Biochemist: What are we trying to bind, and with what?

Structural biologist: The target is a bacterial death-on-curing family toxin, the toxic half of a toxin-antitoxin pair. The binder is a 93-residue miniprotein. Every structure and binding effect we discuss is a computed estimate, and only experiments could confirm any of it.

Biochemist: Here are the two sequences we start from.

Target: MTTPRPKRKGKKAPSSRGSHEWRFLTASAVEALHQETLAEHGGLGGVRDKGLLTSALSRCKNKVGYETEPTVHALAAALAYGLAKNHPFHDGNKRIALIASFTFAELNGLHMTATEAEAAKTFLALAAGEISEVNLARWFEAHSNVRRARK

Starting binder: MKKKERAEFIFLKPDNTDLSSDEIVEELARRVLEEIKKISSGSGKERGINVVVINNTGLTREDGKRLRKLIRERTGSKDLKYLVVAILPEKDI

Here is the predicted structure of the unmutated complex.
């Protein structure tokens, strides 16, 4: 039997990891959100490329391992960016990037304050390749409040 | 007045897992309607509502469709711009 792998190596990173458990969406959760979104809004259902879906979700998770203290804003942006860039569904990729990232943000302590018009404009630009992941993270910062601890 | 136009998310987890699926759906519908009342009380404008159920029970997608139908019927509502209801198993979150 061996010691656990040395997962940290800065001096500060371990403290933030021990105090927070992230709620990540699985591929199944994102597919369920996509299915219900299309049932309401219309469009051709189904995953176009499962590997591209999995890759988009890994982008969010990998950021946790790479950064010392990732913000919910940065993780939500990584999720949205990965979904929009990878285009894993036949239809509704812009909409699922929005819905999944907002769901992730709300599950992880943010209260989203963007209007529907603001969100639509931003996610249209995201789908057109006009917003970087970093600027999308800033957009999440500007359009959310950190939710107070609810016990 | 920014609050009046935002996309609204309602997160629910069934309180009592000993109930039948029909009873759980009825309870979830009641709680959603209470939340919609709070959201709508100062607005007057239609809203998009996204309901996410964190499911630690045996609820199925068909139960989610029934939940959506109940919410639509009981809001009296042409007041919802859209209504998305997703049942997400707790293991997937």
């Amino acid at each position: 039997m061996t010691t656990p792998r040395p997962k940290r190596k800065g001096k500060k990173a371990p403290s933030s990891r021990g105090s927070h458990e992230w709620r990540f969406l699985t591929a199944s959760a994102v597919e369920a959100l996509h299915q219900e979104t299309l049932a309401e809004h219309g469009g051709l259902g189904g995953v176009r490329d499962k590997g591209l879906l999995t890759s988009a979700l890994s982008r969010c998770k990998n950021k946790v391992g790479y950064e010392t203290e990732p913000t919910v804003h940065a993780l939500a942006a990584a999720l949205a960016y990965g979904l929009a860039k990878n285009h894993p569904f036949h239809d509704g990729n812009k909409r699922i990037a929005l819905i999944a990232s907002f769901t992730f943000a709300e599950l992880n302590g943010l209260h989203m304050t963007a209007t529907e018009a603001e969100a639509a404009k931003t996610f249209l630009a995201l789908a057109a390749g006009e917003i970087s992941e970093v600027n999308l993270a800033r957009w999440f910062e500007a359009h959310s409040n950190v939710r107070r601890a609810r016990k | 007045m920014k609050k009046k136009e935002r996309a609204e998310f309602i997160f629910l987890k069934p309180d009592n897992t000993d109930l039948s699926s029909d009873e759980i759906v009825e309870e979830l519908a009641r709680r959603v309607l209470e939340e919609i009342k709070k959201i709508s009380s100062g607005s007057g404008k239609e809203r998009g509502i996204n309901v996410v159920v964190i499911n630690n029970t045996g609820l199925t997608r068909e139960d989610g469709k029934r939940l959506r139908k109940l919410i639509r019927e009981r809001t009296g509502s042409k007041d919802l711009k859209y209504l998305v209801v997703a049942i997400l198993p707790e293991k997937d979150i």

Biochemist: What does the site look like?

Structural biologist: It combines acidic and greasy surface. Glu36 and Glu40 lie on one target helix, Glu106 on another, and Glu116 beyond the loop at Thr113 to Thr115. Between them are nonpolar residues such as Ala29, Leu33, Phe102 and Leu107. The binder's second helix points Arg61, Arg68 and Arg72 at the glutamates, while its strands and both ends cover the rest. This starting design is our first current lead.

Biochemist: Explain how Ala7Pro with Phe11Leu changes binding to the target.

Structural biologist: The pair is predicted to boost binding, so both substitutions carry forward. In the binder's first loop, Ala7 only grazes the target's Ala114 and Glu116, whereas Pro7 sits against Thr113 and Ala114. On the first strand, Leu11 keeps Phe11's contacts with Glu106 and Leu107 but gives up Thr103. Proline's larger nonpolar surface probably helps on that loop, though the two effects can't be separated.

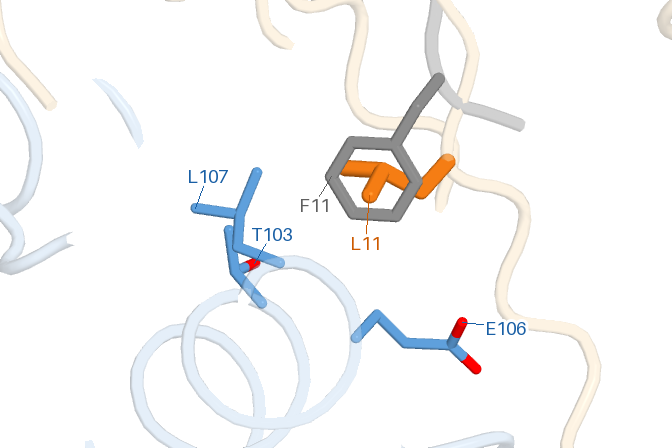
Phe11Leu, with the old side chain in gray, the new one in orange and the target's Thr103, Glu106 and Leu107 in blue. The close-ups each come from a single predicted structure, whose polar contacts are dashed; some don't hold up in repeat predictions, and the text doesn't count them.

Biochemist: Next, Ile54Leu on the second strand and Leu88Phe on the third. How is binding affected?

Structural biologist: Very negatively, by the prediction, so the current lead stays. Leu54 still rests on the target's Leu107, as Ile54 does. Phe88 keeps Leu88's contacts with Ala29 and Leu33 and adds Leu25 and Thr103. Yet binder residues Val52 and Tyr82 lose their packing on Leu33 and Glu116. The bulkier ring may crowd its surroundings, but the contacts alone don't explain so large a drop.

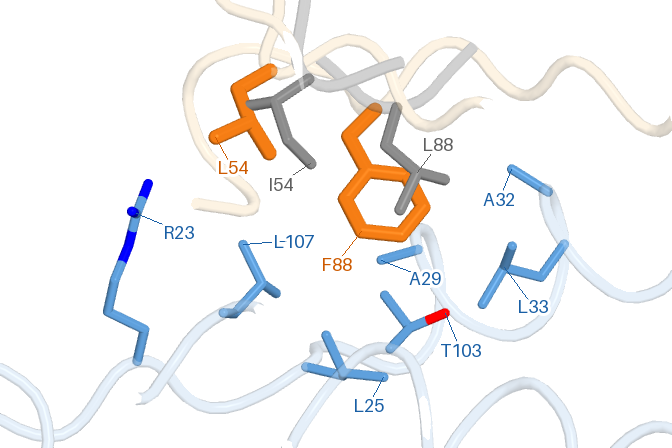
Leu88Phe and Ile54Leu, shown with target residues Arg23, Leu25, Ala29, Ala32, Leu33, Thr103 and Leu107.

Biochemist: Does combining Ala86Met, Asp92Asn and Ile93Met make this a weaker binder of the target?

Structural biologist: Yes, much weaker, according to the model, and none is kept. In the current lead, Ala86 on the third strand lies against the target's Glu36. At the tail, Asp92 forms backbone hydrogen bonds with Thr26, and Ile93 covers Leu25 and Leu107. The variant has no reliable predicted placement, so its new contacts can't be read. Methionine's extra length beside Glu36 may be hard to fit, but that is only a guess.

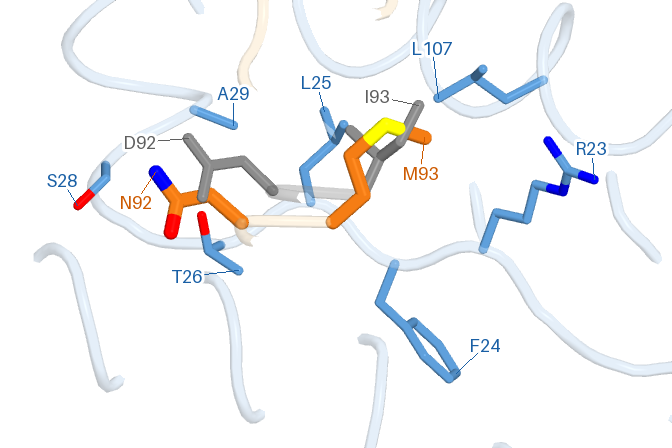
Ile93Met and Asp92Asn, shown with target residues Arg23, Phe24, Leu25, Thr26, Ser28, Ala29 and Leu107.

Biochemist: Should the variant with Asn50Gly and Arg68Asn be considered a downgrade from the current lead?

Structural biologist: Yes, a downgrade by prediction, so Asn50 and Arg68 remain. Asn50, on the second strand, packs against the target's Ile99, and glycine has no side chain to do so. Arg68, on the second helix, forms a salt bridge with Glu40. Asparagine carries no charge, so it can't replace that bridge. Which loss matters more is unclear, and Phe9's new contact with Ile99 evidently doesn't compensate.

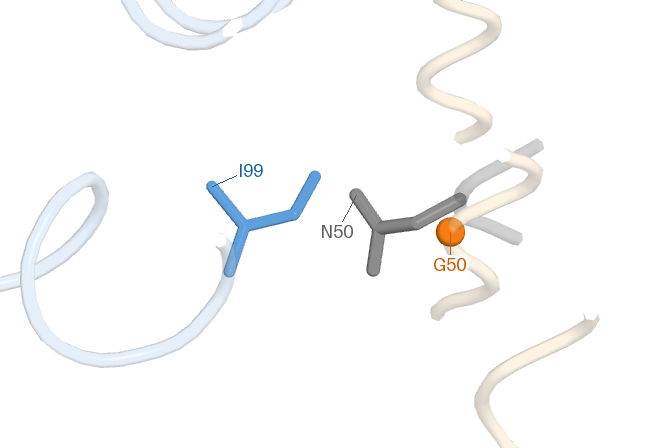
Asn50Gly, shown with the target's Ile99.

Biochemist: Would the binder bind better or worse after Glu5Ile, Ile54Met and Ile93Leu?

Structural biologist: Better, the model expects, and all three carry forward. Glu5 merely brushes the target's Thr115, while Ile5 gains a backbone-to-backbone hydrogen bond with Glu116. Removing a negative charge near Glu116 plausibly eases repulsion. Met54 touches Leu107 more lightly than Ile54 did, and Leu93 keeps Leu107 but loses Leu25. Elsewhere, Phe9 reaches Ile99 and Pro7 reaches Glu116. The gain belongs to the set, not to any one member.

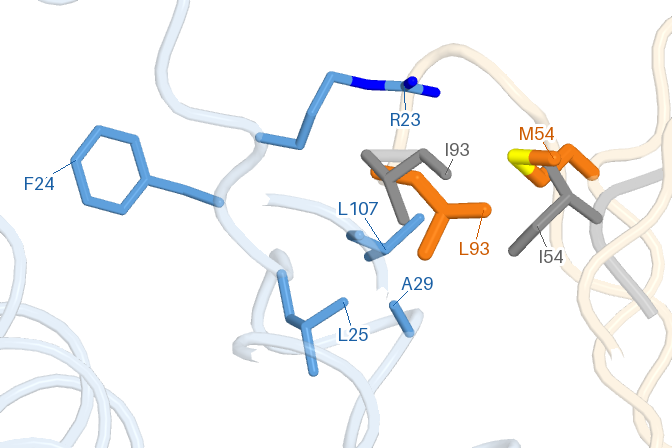
Ile93Leu and Ile54Met, shown with target residues Arg23, Phe24, Leu25, Ala29 and Leu107.

Biochemist: Now Asn16Pro, in a loop, and Asn55Ala, on the second strand. Do they strengthen binding?

Structural biologist: No, predicted binding gets much weaker, and the current lead stands. Neither position touches the target before or after, so any effect must be indirect. Lys4 loses its contact with the target's Thr115, and Phe9 loses Ile99. Proline restricts the backbone, so it may disturb the binder's own shape, but the contacts can't confirm that.

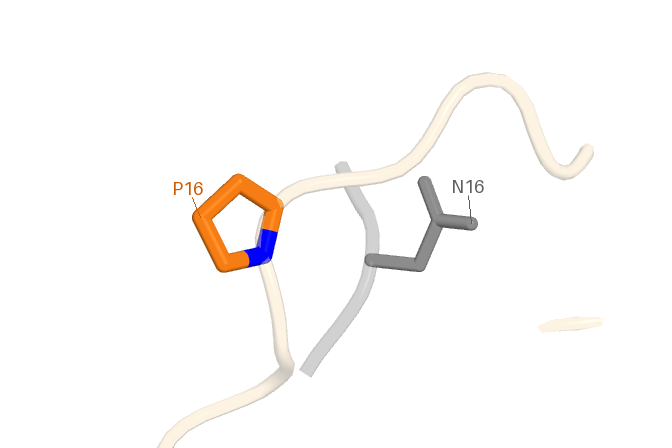
Asn16Pro, with the old binder laid onto the new pose and no target residue close enough to be drawn.

Biochemist: Explain briefly how Lys13Glu with Tyr82Ser changes binding.

Structural biologist: It is predicted to erode binding, so neither is adopted. Glu13, in a loop, gains a salt bridge with the target's Arg23, where Lys13 had no contact. On the third strand, Tyr82 packs on Glu40 and His41 and hydrogen-bonds to Glu116; Ser82 keeps only Glu40. Serine is probably too small to fill the tyrosine's place, and the new salt bridge doesn't rescue the variant.

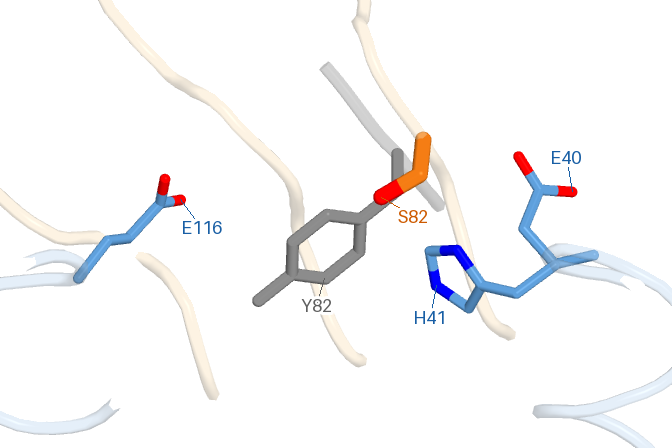
Tyr82Ser, shown with target residues Glu40, His41 and Glu116.

Biochemist: How is binding affected by Ile5Ala, Val84Ala and Asp92Asn together?

Structural biologist: Strongly negatively, in the model's estimate, and the current lead is unchanged. Ala5 keeps the backbone bond with the target's Glu116. Ala84, on the third strand, only skims Glu36 and Glu40, where Val84 packs firmly. Asn92 loses Asp92's hydrogen bonds to Thr26 and just grazes Phe24, Leu25 and Ala29. The smaller alanines likely cover less surface, but the three losses can't be weighed separately.

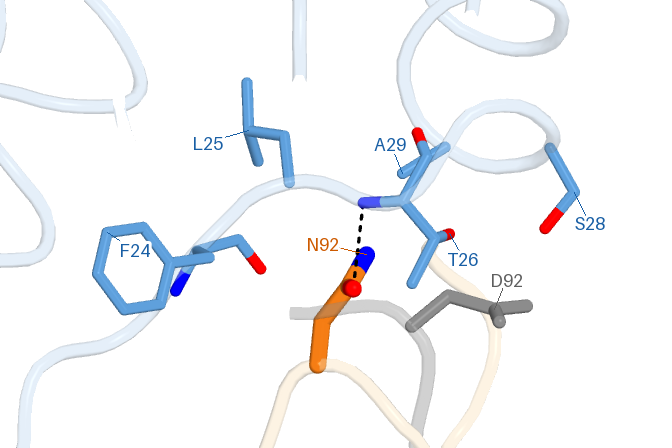
Asp92Asn, shown with target residues Phe24, Leu25, Thr26, Ser28 and Ala29.

Biochemist: Does the trio Lys37Glu, Tyr82Ser and Asp92Gln make for a weaker binder?

Structural biologist: Yes, weaker, by prediction, so the trio is dropped. Position 37, on the first helix, touches nothing on the target with either residue. Ser82 again loses His41 and the hydrogen bond to Glu116. Gln92 has no steady contact, so Asp92's bonds to Thr26 disappear. Swapping the acid for a longer, neutral side chain may contribute, but Ser82 is present too.

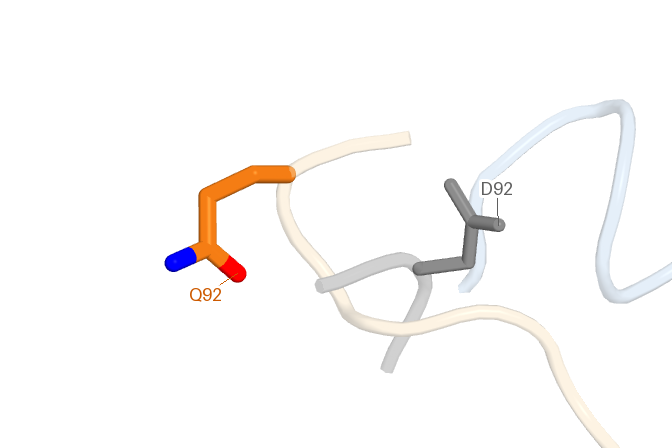
Asp92Gln, with the old binder laid onto the new pose and no target residue close enough to be drawn.

Biochemist: Is the Ile5Arg and Val85Trp variant a downgrade from the current lead?

Structural biologist: Yes, a large one, as computed, and Ile5 and Val85 stay. Arg5 loses the backbone bond with the target's Glu116 and only brushes Thr115. Trp85, on the third strand, touches Glu36 as lightly as Val85 does. Despite its positive charge, Arg5 forms no salt bridge with Glu116 in the model, so charge alone seems a poor replacement here.

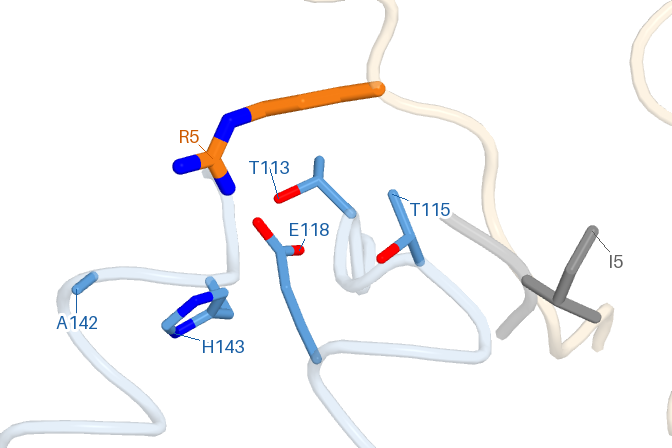
Ile5Arg, with the old binder laid onto the new pose and target residues Thr113, Thr115, Glu118, Ala142 and His143.

Biochemist: Would it bind better or worse after Arg6His and Tyr82Lys?

Structural biologist: Much worse, apparently, if the prediction holds, so both are left out. In the first loop, Arg6's side chain hydrogen-bonds to the backbone of the target's Thr113; His6 moves to Thr115 instead. Lys82 keeps His41 and forms a salt bridge with Glu116, but loses Glu40. Lysine lacks tyrosine's aromatic ring, and its new charge pairing evidently doesn't make up for the pair's losses.

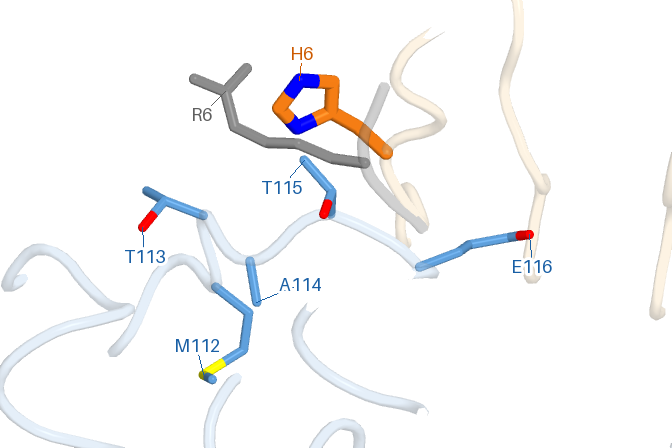
Arg6His, shown with target residues Met112, Thr113, Ala114, Thr115 and Glu116.

Biochemist: Do Lys4Asp, Arg68Leu and Asp92Ser strengthen the binding?

Structural biologist: No, it is predicted to stay about the same, so the current lead is retained. Asp4 still packs on the target's Thr115. Leu68 can't form the salt bridge with Glu40. Ser92 keeps the backbone bond with Thr26 and shifts its packing to Ala29. Arg6 leaves Thr113, while Ile5 gains Glu116. Gains and losses may simply cancel, which suggests that Arg68's salt bridge is not indispensable.

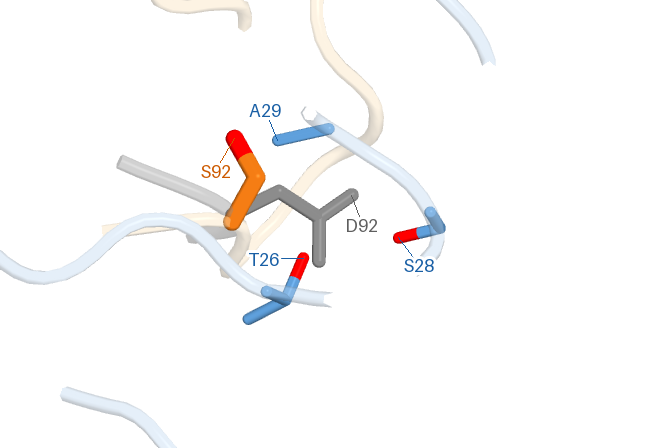
Asp92Ser, shown with target residues Thr26, Ser28 and Ala29.

Biochemist: Explain what Ile5Lys, Asn50Ser and Leu93Val do to binding.

Structural biologist: They erode it, the model suggests, and none is kept. Lys5 packs on the target's Thr113 but loses the backbone bond with Glu116. Ser50 grazes Ile99, much as Asn50 does. Val93 leaves Leu107 and barely meets Arg23; its shorter side chain probably covers less. Glu8 gains a hydrogen bond to Glu116's backbone, but Lys4, Arg6 and Pro7 all lose loop contacts.

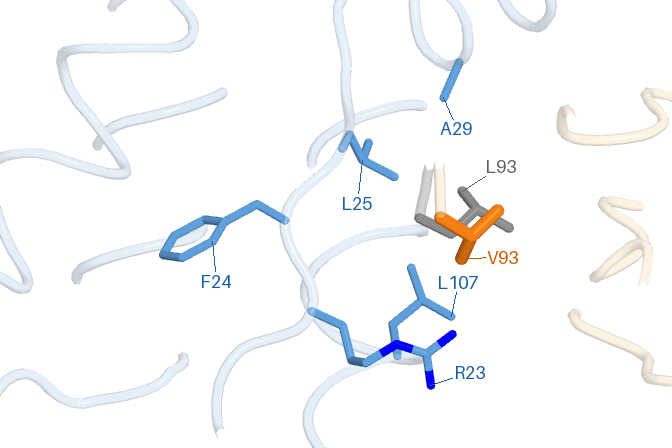
Leu93Val, shown with target residues Arg23, Phe24, Leu25, Ala29 and Leu107.

Biochemist: And Leu83Ile with Asp92Tyr: how is binding affected?

Structural biologist: Very negatively, according to the prediction, so the current lead holds. Ile83, on the third strand, keeps the backbone bond to the target's Glu40. Tyr92 keeps backbone bonding with Thr26 and packs on Ser28 and Ala29, but loses the aspartate side chain's bond. Farther away, Ile5 loses its bond with Glu116. Tyrosine's bulk may be unwelcome, though the local contacts don't account for the size of the drop.

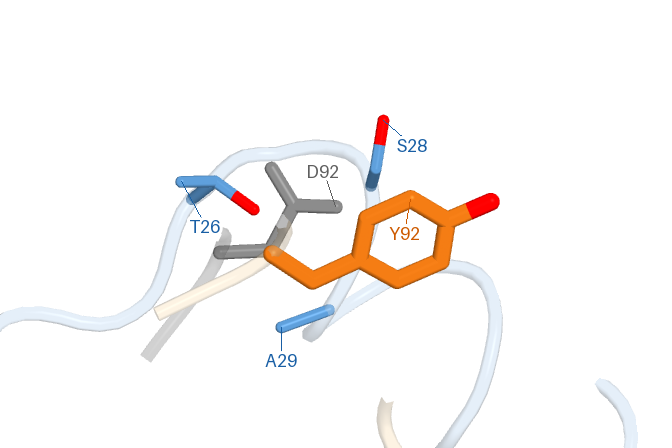
Asp92Tyr, shown with target residues Thr26, Ser28 and Ala29.

Biochemist: Does combining Phe9Asn, Tyr82Asn and Leu83Lys make a weaker binder?

Structural biologist: Yes, far weaker, in the model's view, and the current lead remains. Phe9, on the first strand, packs on the target's Ile99, Phe102 and Glu106. Tyr82 holds Glu40, His41 and Glu116, and Leu83 bonds to Glu40 through its backbone. The variant has no dependable predicted placement, so its contacts can't be read. Small, polar asparagine is probably a poor substitute for Phe9 against Ile99 and Phe102.

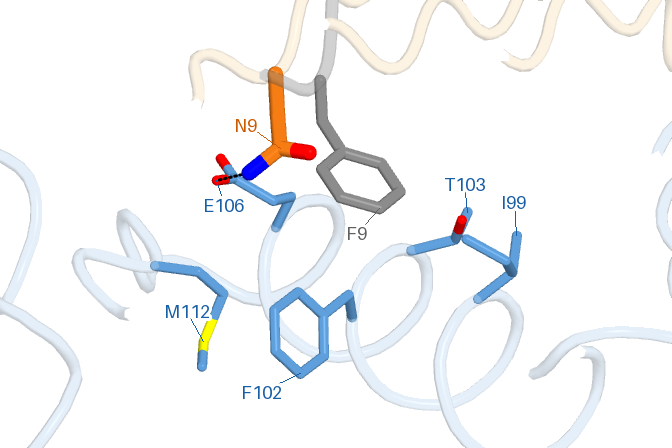
Phe9Asn, shown with target residues Ile99, Phe102, Thr103, Glu106 and Met112.

Biochemist: So which design finishes as the best?

Structural biologist: The one carrying Glu5Ile, Ala7Pro, Phe11Leu, Ile54Met and Ile93Leu. It is predicted to bind far better than the starting design.

Final binder: MKKKIRPEFILLKPDNTDLSSDEIVEELARRVLEEIKKISSGSGKERGINVVVMNNTGLTREDGKRLRKLIRERTGSKDLKYLVVAILPEKDL

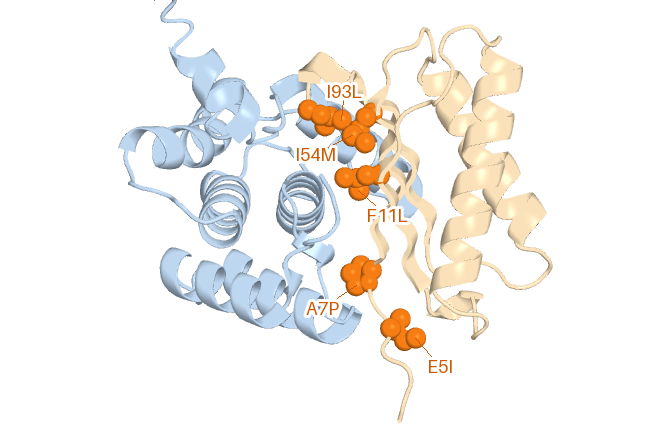
The whole final complex, with the target in pale blue, the binder in pale orange and the side chains that differ from the start as orange spheres.

Biochemist: What does this target want from a binder?

Structural biologist: The predictions favor nonpolar side chains over the greasy patches: Phe9 against Ile99 and Phe102, Leu11 and Leu93 against Leu107, and Leu88 against Ala29 and Leu33. At position 82 they favor tyrosine, which combines a ring with a hydrogen bond to Glu116; serine, lysine and asparagine all appear only in weaker variants. Position 5 favors isoleucine over alanine, arginine or lysine, and Pro7 suits the neighboring loop.

Biochemist: And the charged positions?

Structural biologist: Arg61 and Arg72 pair with Glu36 and Glu40, though neither was varied. Arg68 looks more negotiable. Asp92 suits Thr26: asparagine, glutamine and tyrosine came with losses, while serine came with an even result.

Biochemist: What should a designer avoid?

Structural biologist: The predictions argue against shrinking or removing the side chains that cover the nonpolar patches, and against assuming that a new contact or salt bridge means a gain. Phe88, Glu13 and Lys82 each added one in a variant that fared worse. Since every variant combined substitutions, these position-by-position lessons remain provisional.